The target is a bacterial type I restriction modification DNA specificity domain-containing protein.

Target sequence: MATPKLRFKEFEGSWLTSKIGEVFEVTSGATPLRSNKEFFKNANIPWVKTTDLNNAVITHTEEQISKIALESTSVKMLPKDTVFVAMYGGFNQIGRTGLLLNEAACNQALSAIYPNENISSFFLLSYLNHNVKEWKTFAASSRKDPNITKKDVLSFPFNYPTLKEQTKIAIVNPE

Starting binder sequence: MIEELEKLTEDEFGPFFPIYLYYLYKKDGGKLDLSEEFIDKNKKKLLKSFFEFVDENKEYFKII

Computed backbone of the complex, before any changes:
């Protein structure tokens, strides 16, 4: 949806129309080889999986990976303010989101959307949650595959206002 | 304003509804279930709560 009808009174003008891949850098996670116990031994790096996604700020991960896993595999450390989107991992998992408050890694089922200085990551989180049903219609109806792909994430519609408006929307507290 | 809000589609709210749900989630100490399944099952009740919140704060909002 380009410009919503419900807005704060002080803002005018149309929202910009774009796609996630035009605004953000996006990467996929990875799973270190589980048979190599060094990747999971003495592990203190949070490793986000689909089941850790809560459509909010991520507060806990079930698993961690070691520094050796980070250094020796294709796993990437992702910065705070990264937003995750689940691409597969179960019947009701597709389109779940999570927002990082601290750096972490993630598995291959997630797309990681890097922060952009012109976009509030909480606005992005909220936008994706608002449009969660679009994932299932947008990707599944155009393909035989029940999951979404990184290409689907990159082409997902993203409509947004000025950063000032985003920030106000993201911190709606009339008190 | 509630009558006007009831005429809008969810797309027309923009992201205010999920942000309102996150606000409730925060006030509830993180207990509110933000899953799509829970929200869909409880949609009418949650939308009513949202419309009341917007109406109580209507001096800050417009509908175009």
């Amino acid at each position: 949806m380009a410009t919503p009808k419900l807005r704060f009174k002080e803002f005018e003008g149309s929202w910009l129309t774009s796609k996630i891949g035009e605004v953000f850098e996006v990467t996929s996670g990875a799973t270190p080889l589980r048979s190599n116990k060094e990747f999971f031994k003495n592990a203190n790096i949070p490793w986000v999986k689909t089941t850790d996604l809560n459509n909010a700020v991520i507060t806990h991960t079930e698993e961690q990976i070691s520094k050796i896993a980070l250094e020796s595999t294709s796993v990437k450390m992702l910065p705070k303010d990264t937003v995750f989107v689940a691409m597969y991992g179960g019947f009701n998992q597709i389109g779940r989101t999570g927002l990082l408050l601290n750096e972490a890694a993630c598995n291959q089922a997630l797309s990681a959307i890097y922060p952009n200085e012109n976009i509030s990551s909480f606005f992005l989180l909220s936008y994706l949650n608002h449009n969660v049903k679009e994932w299932k219609t947008f990707a599944a109806s155009s393909r035989k595959d029940p999951n979404i792909t990184k290409k689907d994430v990159l082409s997902f519609p993203f409509n947004y206002p000025t950063l000032k408006e985003q920030t106000k929307i993201a911190i709606v507290n009339p008190e | 304003m509630i009558e006007e809000l009831e005429k809008l589609t969810e797309d027309e709210f923009g992201p205010f509804f999920p942000i309102y749900l996150y606000y409730l989630y925060k006030k509830d100490g993180g207990k509110l279930d933000l899953s799509e399944e829970f929200i869909d099952k409880n949609k009418k009740k949650l939308l009513k709560s949202f419309f009341e919140f917007v109406d109580e704060n209507k001096e800050y909002f417009k509908i175009i």

All structures and binding changes here are computed predictions, and none has been checked by measurement.

What happens when the binder's Glu12 goes to Phe and Pro18 to Asn?

Prediction: Computed binding drops sharply, so the starting design remains the current lead. Phe12 keeps the loop's backbone hydrogen bonds to target Lys5 and Leu6 but loses the salt bridge to Lys5. Asn18, in helix 2, still meets target His130 and adds Asn129. Either swap could be responsible.

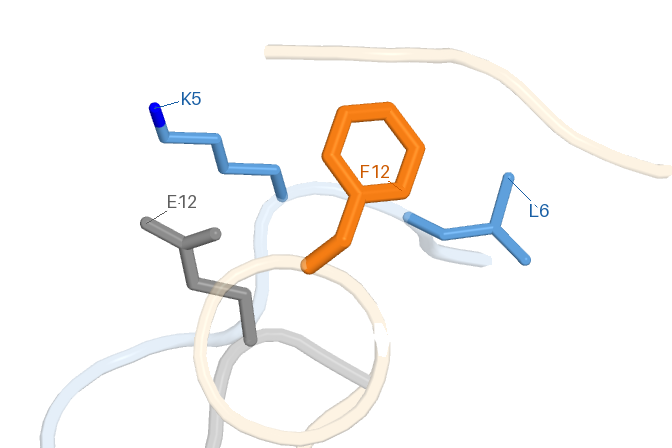
Glu12 to Phe beside target Lys5 and Leu6, with the old side chain gray, the new one orange and target residues blue. Throughout, dashed lines are the polar contacts of just the one model drawn; the description keeps to bonds found in a majority of the models.

How does Asp11 to Leu fare?

Prediction: The mutant scores far below the current lead and cannot be placed reliably on the target. Asp11 sits in a loop, only grazing target Pro4, His130 and Asn131, so its contacts do not explain the loss.

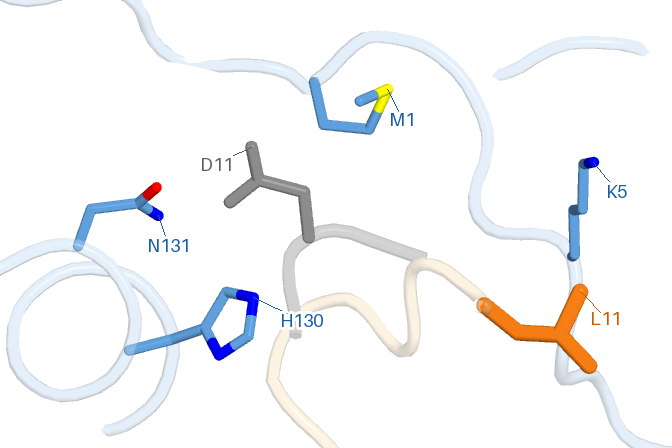
Asp11 to Leu, overlaid on the earlier pose, near target Met1, Lys5, His130 and Asn131.

What about Ile19 to Met with Ile64 to Val?

Prediction: Computed binding holds steady, and neither swap is kept. In helix 2, Met19 retains target Ser126 and Ile169 while trading Phe122 for Ala170 and Val172, exchanging one hydrophobic fit for another. At the binder's end, Val64 preserves the backbone hydrogen bond to target Lys5.

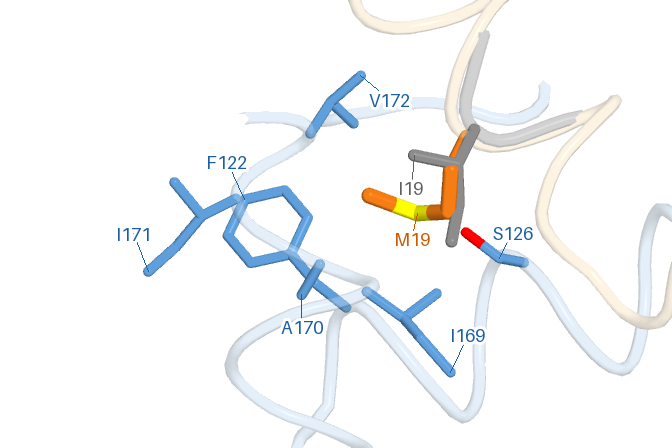
Ile19 to Met among target Phe122, Ser126, Ile169, Ala170 and Val172.

What does Phe13 to Ile do?

Prediction: It scores level with the current lead, which stays in place. Both side chains merely brush target Pro4 and Leu6 from this loop, so the ring probably contributes little.

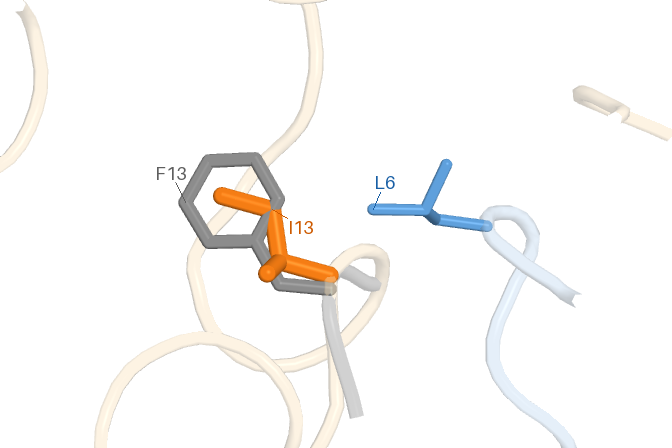
Phe13 to Ile near target Leu6.

How does the interface respond to Lys62 to Glu?

Prediction: The swap is predicted to diminish binding and is dropped. From the binder's strand, Lys62 forms a salt bridge with target Glu12 and a hydrogen bond to the backbone of target Phe11. Glu62 loses both, along with packing against target Arg7, though the backbone pairing survives. This spot seems to prefer a positive charge.

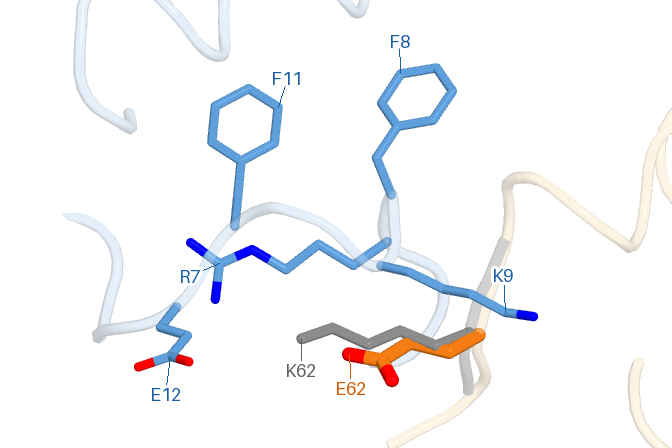
Lys62 to Glu beside target Arg7, Lys9, Phe11 and Glu12.

What comes of Asp11 to Trp with Glu12 to Gln?

Prediction: Computed binding is essentially unchanged, and the current lead stands. Trp11 reaches target Met1, while Gln12 gives up the salt bridge to target Lys5 but keeps the backbone hydrogen bonds. That bridge may be dispensable, unless Trp11 compensates. Since Trp fits here, bulk or lost charge alone cannot explain the Leu11 result.

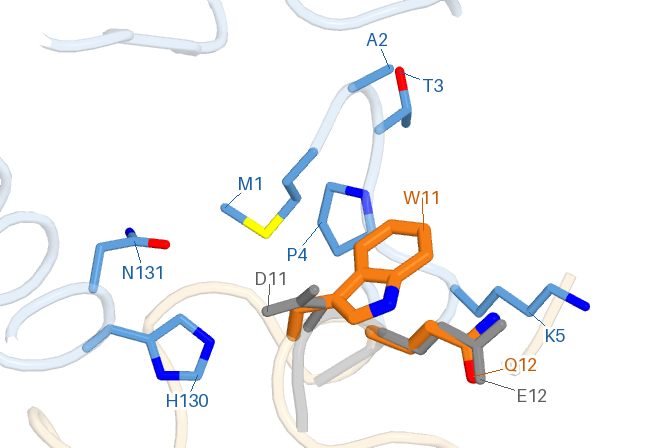
Asp11 to Trp and Glu12 to Gln near target Met1, Lys5 and His130.

Where does Phe61 to Asn land?

Prediction: It lands far below the current lead, with no dependable binding mode. Phe61 extends from the strand to rest against target Leu6 and Phe8. A small, polar Asn is probably a poor cover for those hydrophobic side chains.

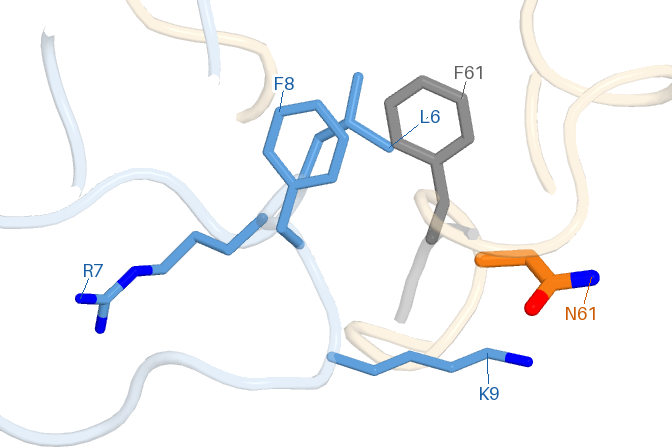
Phe61 to Asn beside target Leu6 and Phe8.

What is the effect of Leu34 to Val with Asp40 to His?

Prediction: Computed binding goes down steeply, and the pair is discarded. Leu34's loop had a backbone hydrogen bond to target Asn55, whereas Val34 only skims Asn54. In helix 3, His40 loses the salt bridge to target Lys133, and binder Glu36 slips off target Val132. Both swaps remove polar links, so the blame cannot be divided.

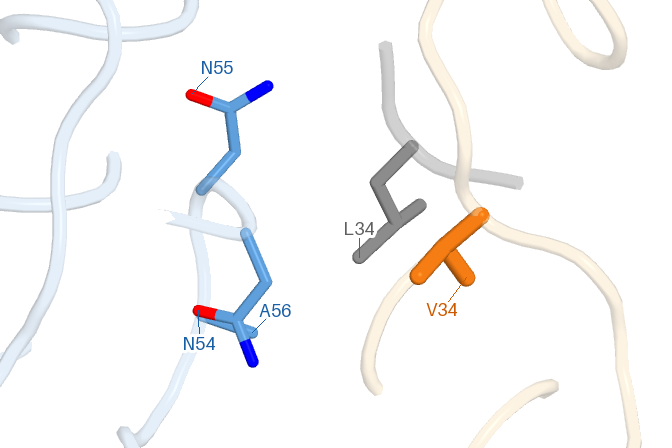
Leu34 to Val near target Asn54, Asn55 and Ala56.

How do Phe53 to Tyr and Phe61 to Glu perform together?

Prediction: The mutant scores far below the current lead, and its position on the target is uncertain. Phe53, in helix 3, had leaned on target Val172. Its swap is not tested alone, but a charged Glu61 facing target Leu6 and Phe8 could be enough to explain the result.

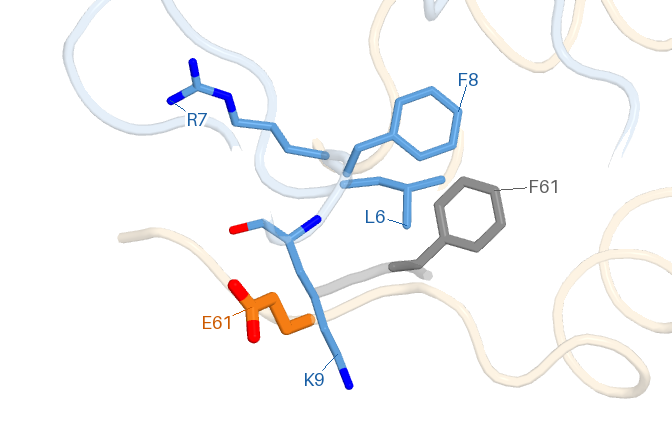
Phe61 to Glu, overlaid on the earlier pose, beside target Leu6 and Phe8.

What follows from Phe16 to Tyr?

Prediction: Computed binding barely moves, so Phe16 stays. The helix 2 ring still nestles among target Leu6, Arg7, Phe8 and Ile169, and the hydroxyl adds a hydrogen bond to the Phe8 backbone. That bond may only repay the cost of taking the hydroxyl out of water.

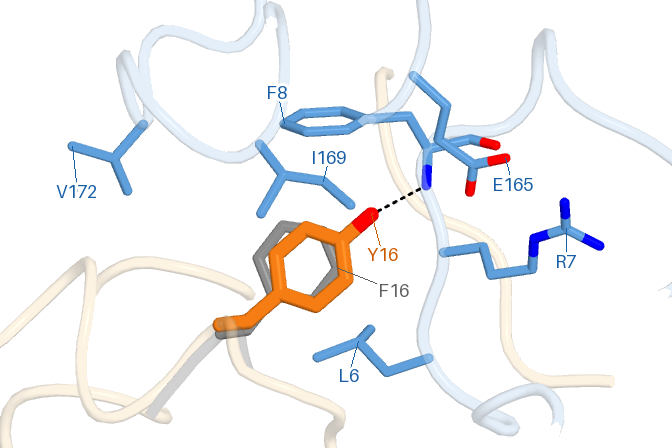
Phe16 to Tyr among target Leu6, Arg7, Phe8 and Ile169.

What happens with Pro15 to Val?

Prediction: The swap is predicted to boost binding, and this mutant becomes the current lead. At the start of helix 2, Val15 keeps target Phe123 and Ser126 and exchanges Trp15 for Tyr127. Binder Pro18 also gains target Ser126, and binder Lys62 gains target Phe8. The branched hydrophobic side chain may seat the helix better against this aromatic patch.

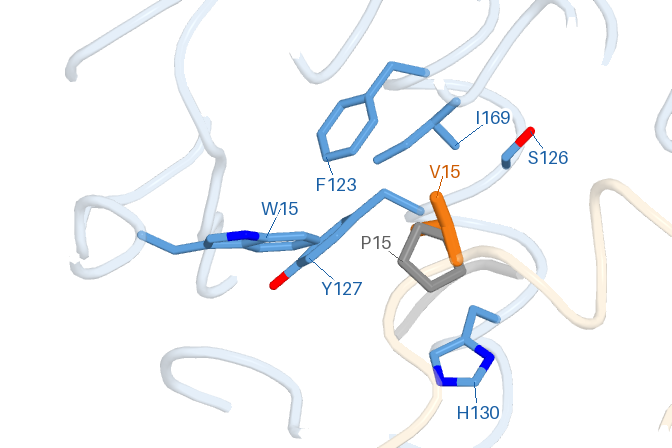
Pro15 to Val among target Trp15, Phe123, Ser126 and Tyr127.

What about Glu10 to Asp with Tyr23 to Phe?

Prediction: The mutant ties with the current lead and is not adopted. Asp10 keeps the loop's hydrogen bond to target His130, which uses the binder's backbone. In helix 2, Tyr23 lay against target Pro174, while Phe23 only grazes Val172, suggesting that the Pro174 contact matters little.

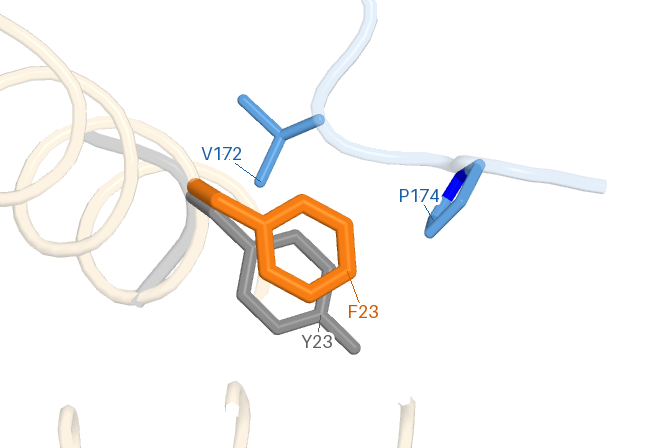
Tyr23 to Phe near target Val172 and Pro174.

How does Tyr25 to Phe with Phe61 to Ala turn out?

Prediction: Computed binding falls a long way, and both swaps are left behind. Phe25, in helix 2, still touches target Ala56, but Ala61 hardly reaches target Leu6 and Phe8. The contacts recently gained by binder Pro18 and Lys62 also disappear. Given the other swaps at 61, the missing ring is the likelier cause.

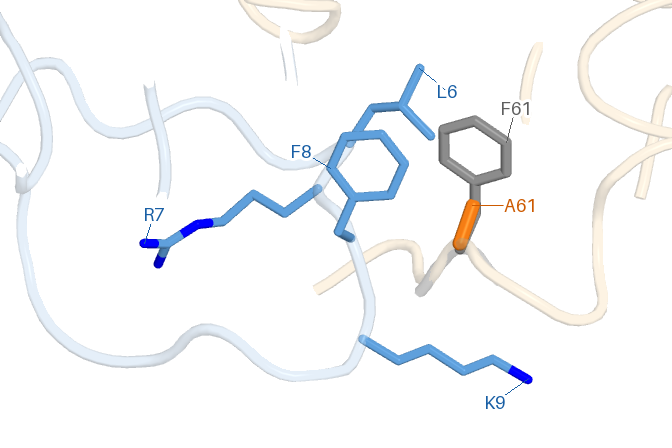
Phe61 to Ala beside target Leu6 and Phe8.

What does Glu59 to Lys do?

Prediction: Computed binding stays about the same, and Glu59 is retained. This helix 3 residue hydrogen bonds to target Lys9 through its backbone, which probably explains why reversing its charge matters so little here.

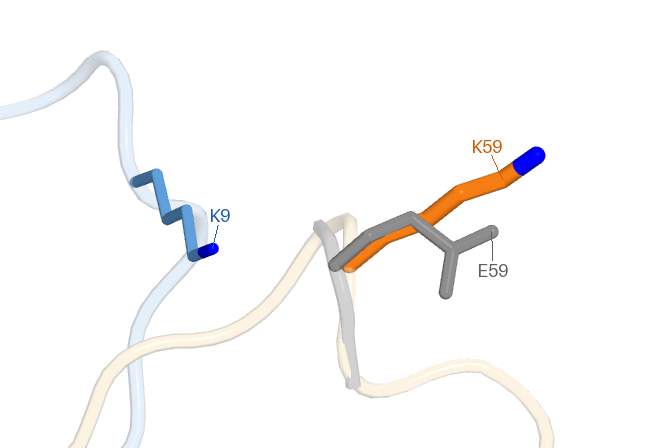
Glu59 to Lys beside target Lys9.

How do Phe50 to Met and Val54 to Pro fare?

Prediction: Together they score far below the current lead and yield no trustworthy complex. Both sit in helix 3, where Val54 contacts target Leu6 and Phe50 just brushes it. Proline lacks the backbone NH that a helix relies on and may distort this one, though the swaps are not separated.

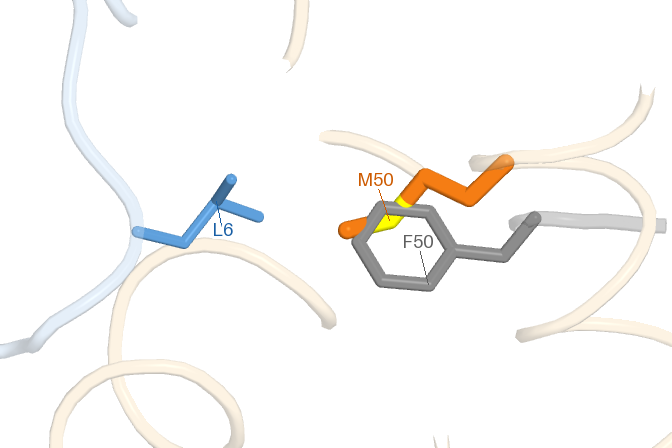
Phe50 to Met, overlaid on the earlier pose, near target Leu6.

What is the effect of Asp40 to Glu with Glu59 to Asp?

Prediction: There is no real shift in computed binding, so the current lead carries on. The longer Glu40 keeps the salt bridge to target Lys133 and also lies along its side chain. Asp59 keeps the backbone hydrogen bond to target Lys9. Either acid seems to serve at both positions.

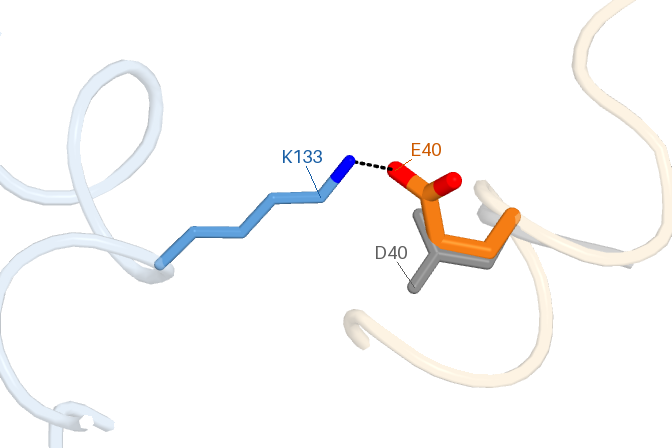
Asp40 to Glu beside target Lys133.

What comes of Gly14 to Ala with Val15 to Pro?

Prediction: Computed binding goes down, and Gly14 and Val15 stay. Ala14, in the loop before helix 2, touches target His130 in place of a backbone hydrogen bond to it. Pro15 trades target Ser126 and Tyr127 for Trp15 and Ile169. The result fits the earlier preference for Val15, though Ala14 may contribute.

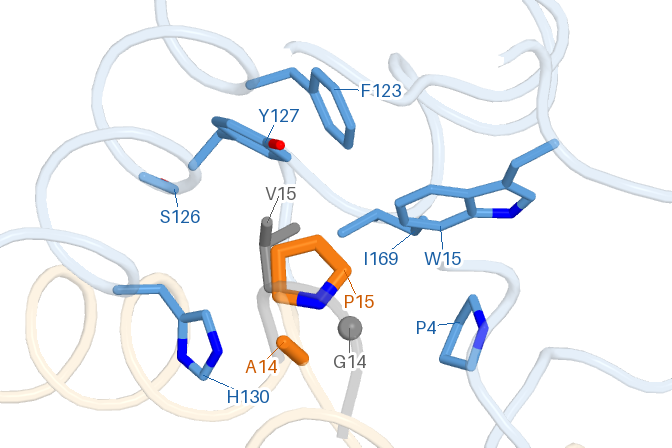
Gly14 to Ala and Val15 to Pro near target Trp15, Phe123, Tyr127 and His130.

Where do Tyr22 to Leu and Ile64 to Gln land?

Prediction: This mutant scores above the current lead and replaces it. In helix 2, Leu22 keeps target Ala56 and Phe122 and adds hydrophobic Leu125. Gln64 holds on to target Lys5, while its polar side chain hydrogen bonds to the Pro4 backbone and meets Arg7. Binder Tyr25 gains a hydrogen bond to target Asn54, and binder Asp11 takes over from Glu10 at target His130. Either swap, or both, could supply the gain.

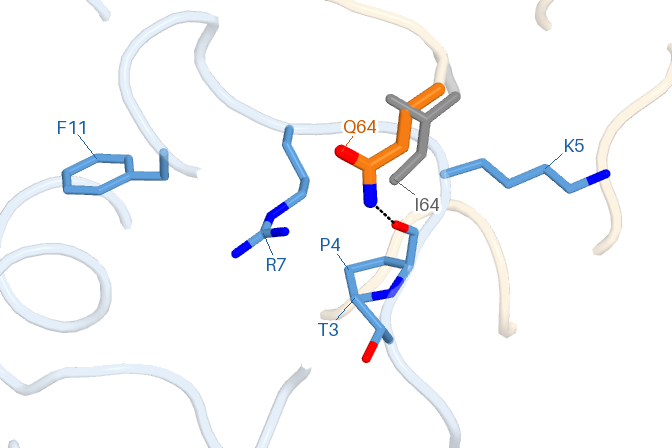
Ile64 to Gln near target Pro4, Lys5 and Arg7.

What happens when Phe16 to Tyr and Glu59 to Lys are combined?

Prediction: The pair is predicted to diminish binding and is not kept. Tyr16 again hydrogen bonds to the backbone of target Phe8, and Lys59 keeps its backbone link to target Lys9. Binder Pro18 loses target Ser126, but the contacts offer no clear explanation. Each swap was neutral alone in an earlier lead, so tolerance may not carry over to a new combination or background.

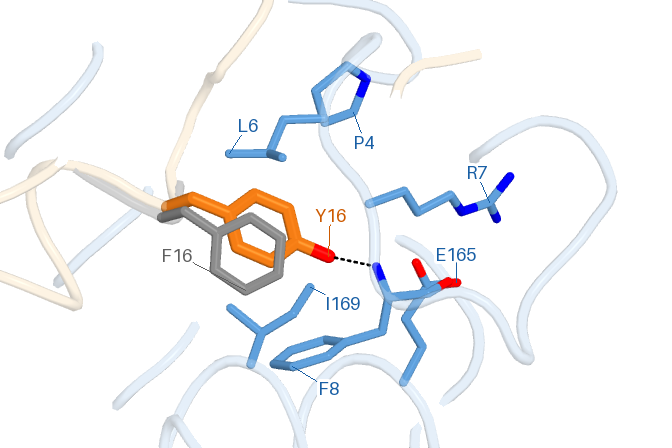
Phe16 to Tyr among target Leu6, Arg7, Phe8 and Ile169.

The best design overall carries Pro15 to Val, Tyr22 to Leu and Ile64 to Gln. It scores far above the start, with a confidently predicted interface.

Final binder sequence: MIEELEKLTEDEFGVFFPIYLLYLYKKDGGKLDLSEEFIDKNKKKLLKSFFEFVDENKEYFKIQ

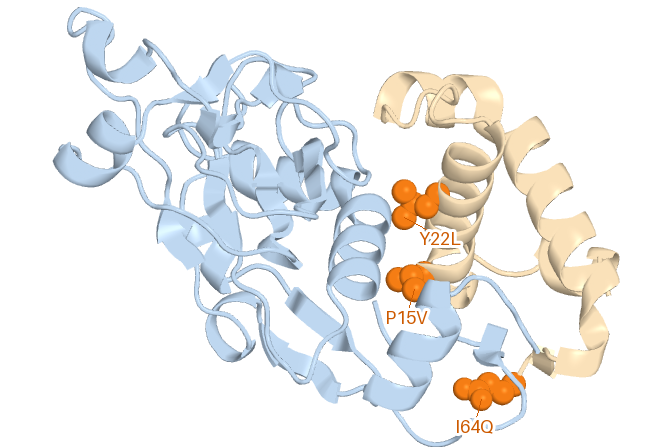
The final complex, with the target pale blue, the binder pale orange and side chains that differ from the start as orange spheres.

So what does this target want? The predictions favor hydrophobic cover for its Leu6 and Phe8, supplied by binder Phe16 and Phe61, with Val54 alongside. Backbone hydrogen bonds from binder positions 12, 59, 60, 62 and 64 hold the target's stretch from Lys5 to Lys9. Along helix 2, they favor Val15 against target Phe123 and Tyr127, and accept Ile or Met at 19 against target Ile169. Leu22 near target Leu125 and Gln64 near target Pro4 are favored as a pair.

The preferred designs also match charges, with binder Lys62 facing target Glu12, binder Glu36 facing target Lys133 and Lys136, and an acid at 40 facing Lys133.

The predictions argue against small or polar residues at 61, an acid at 62, Leu at 11 and a return to Pro at 15. With less certainty, because these swaps came in pairs, they also discourage Pro at 54, Phe12 with Asn18, and Val34 with His40. Even swaps that look harmless alone need rechecking when combined.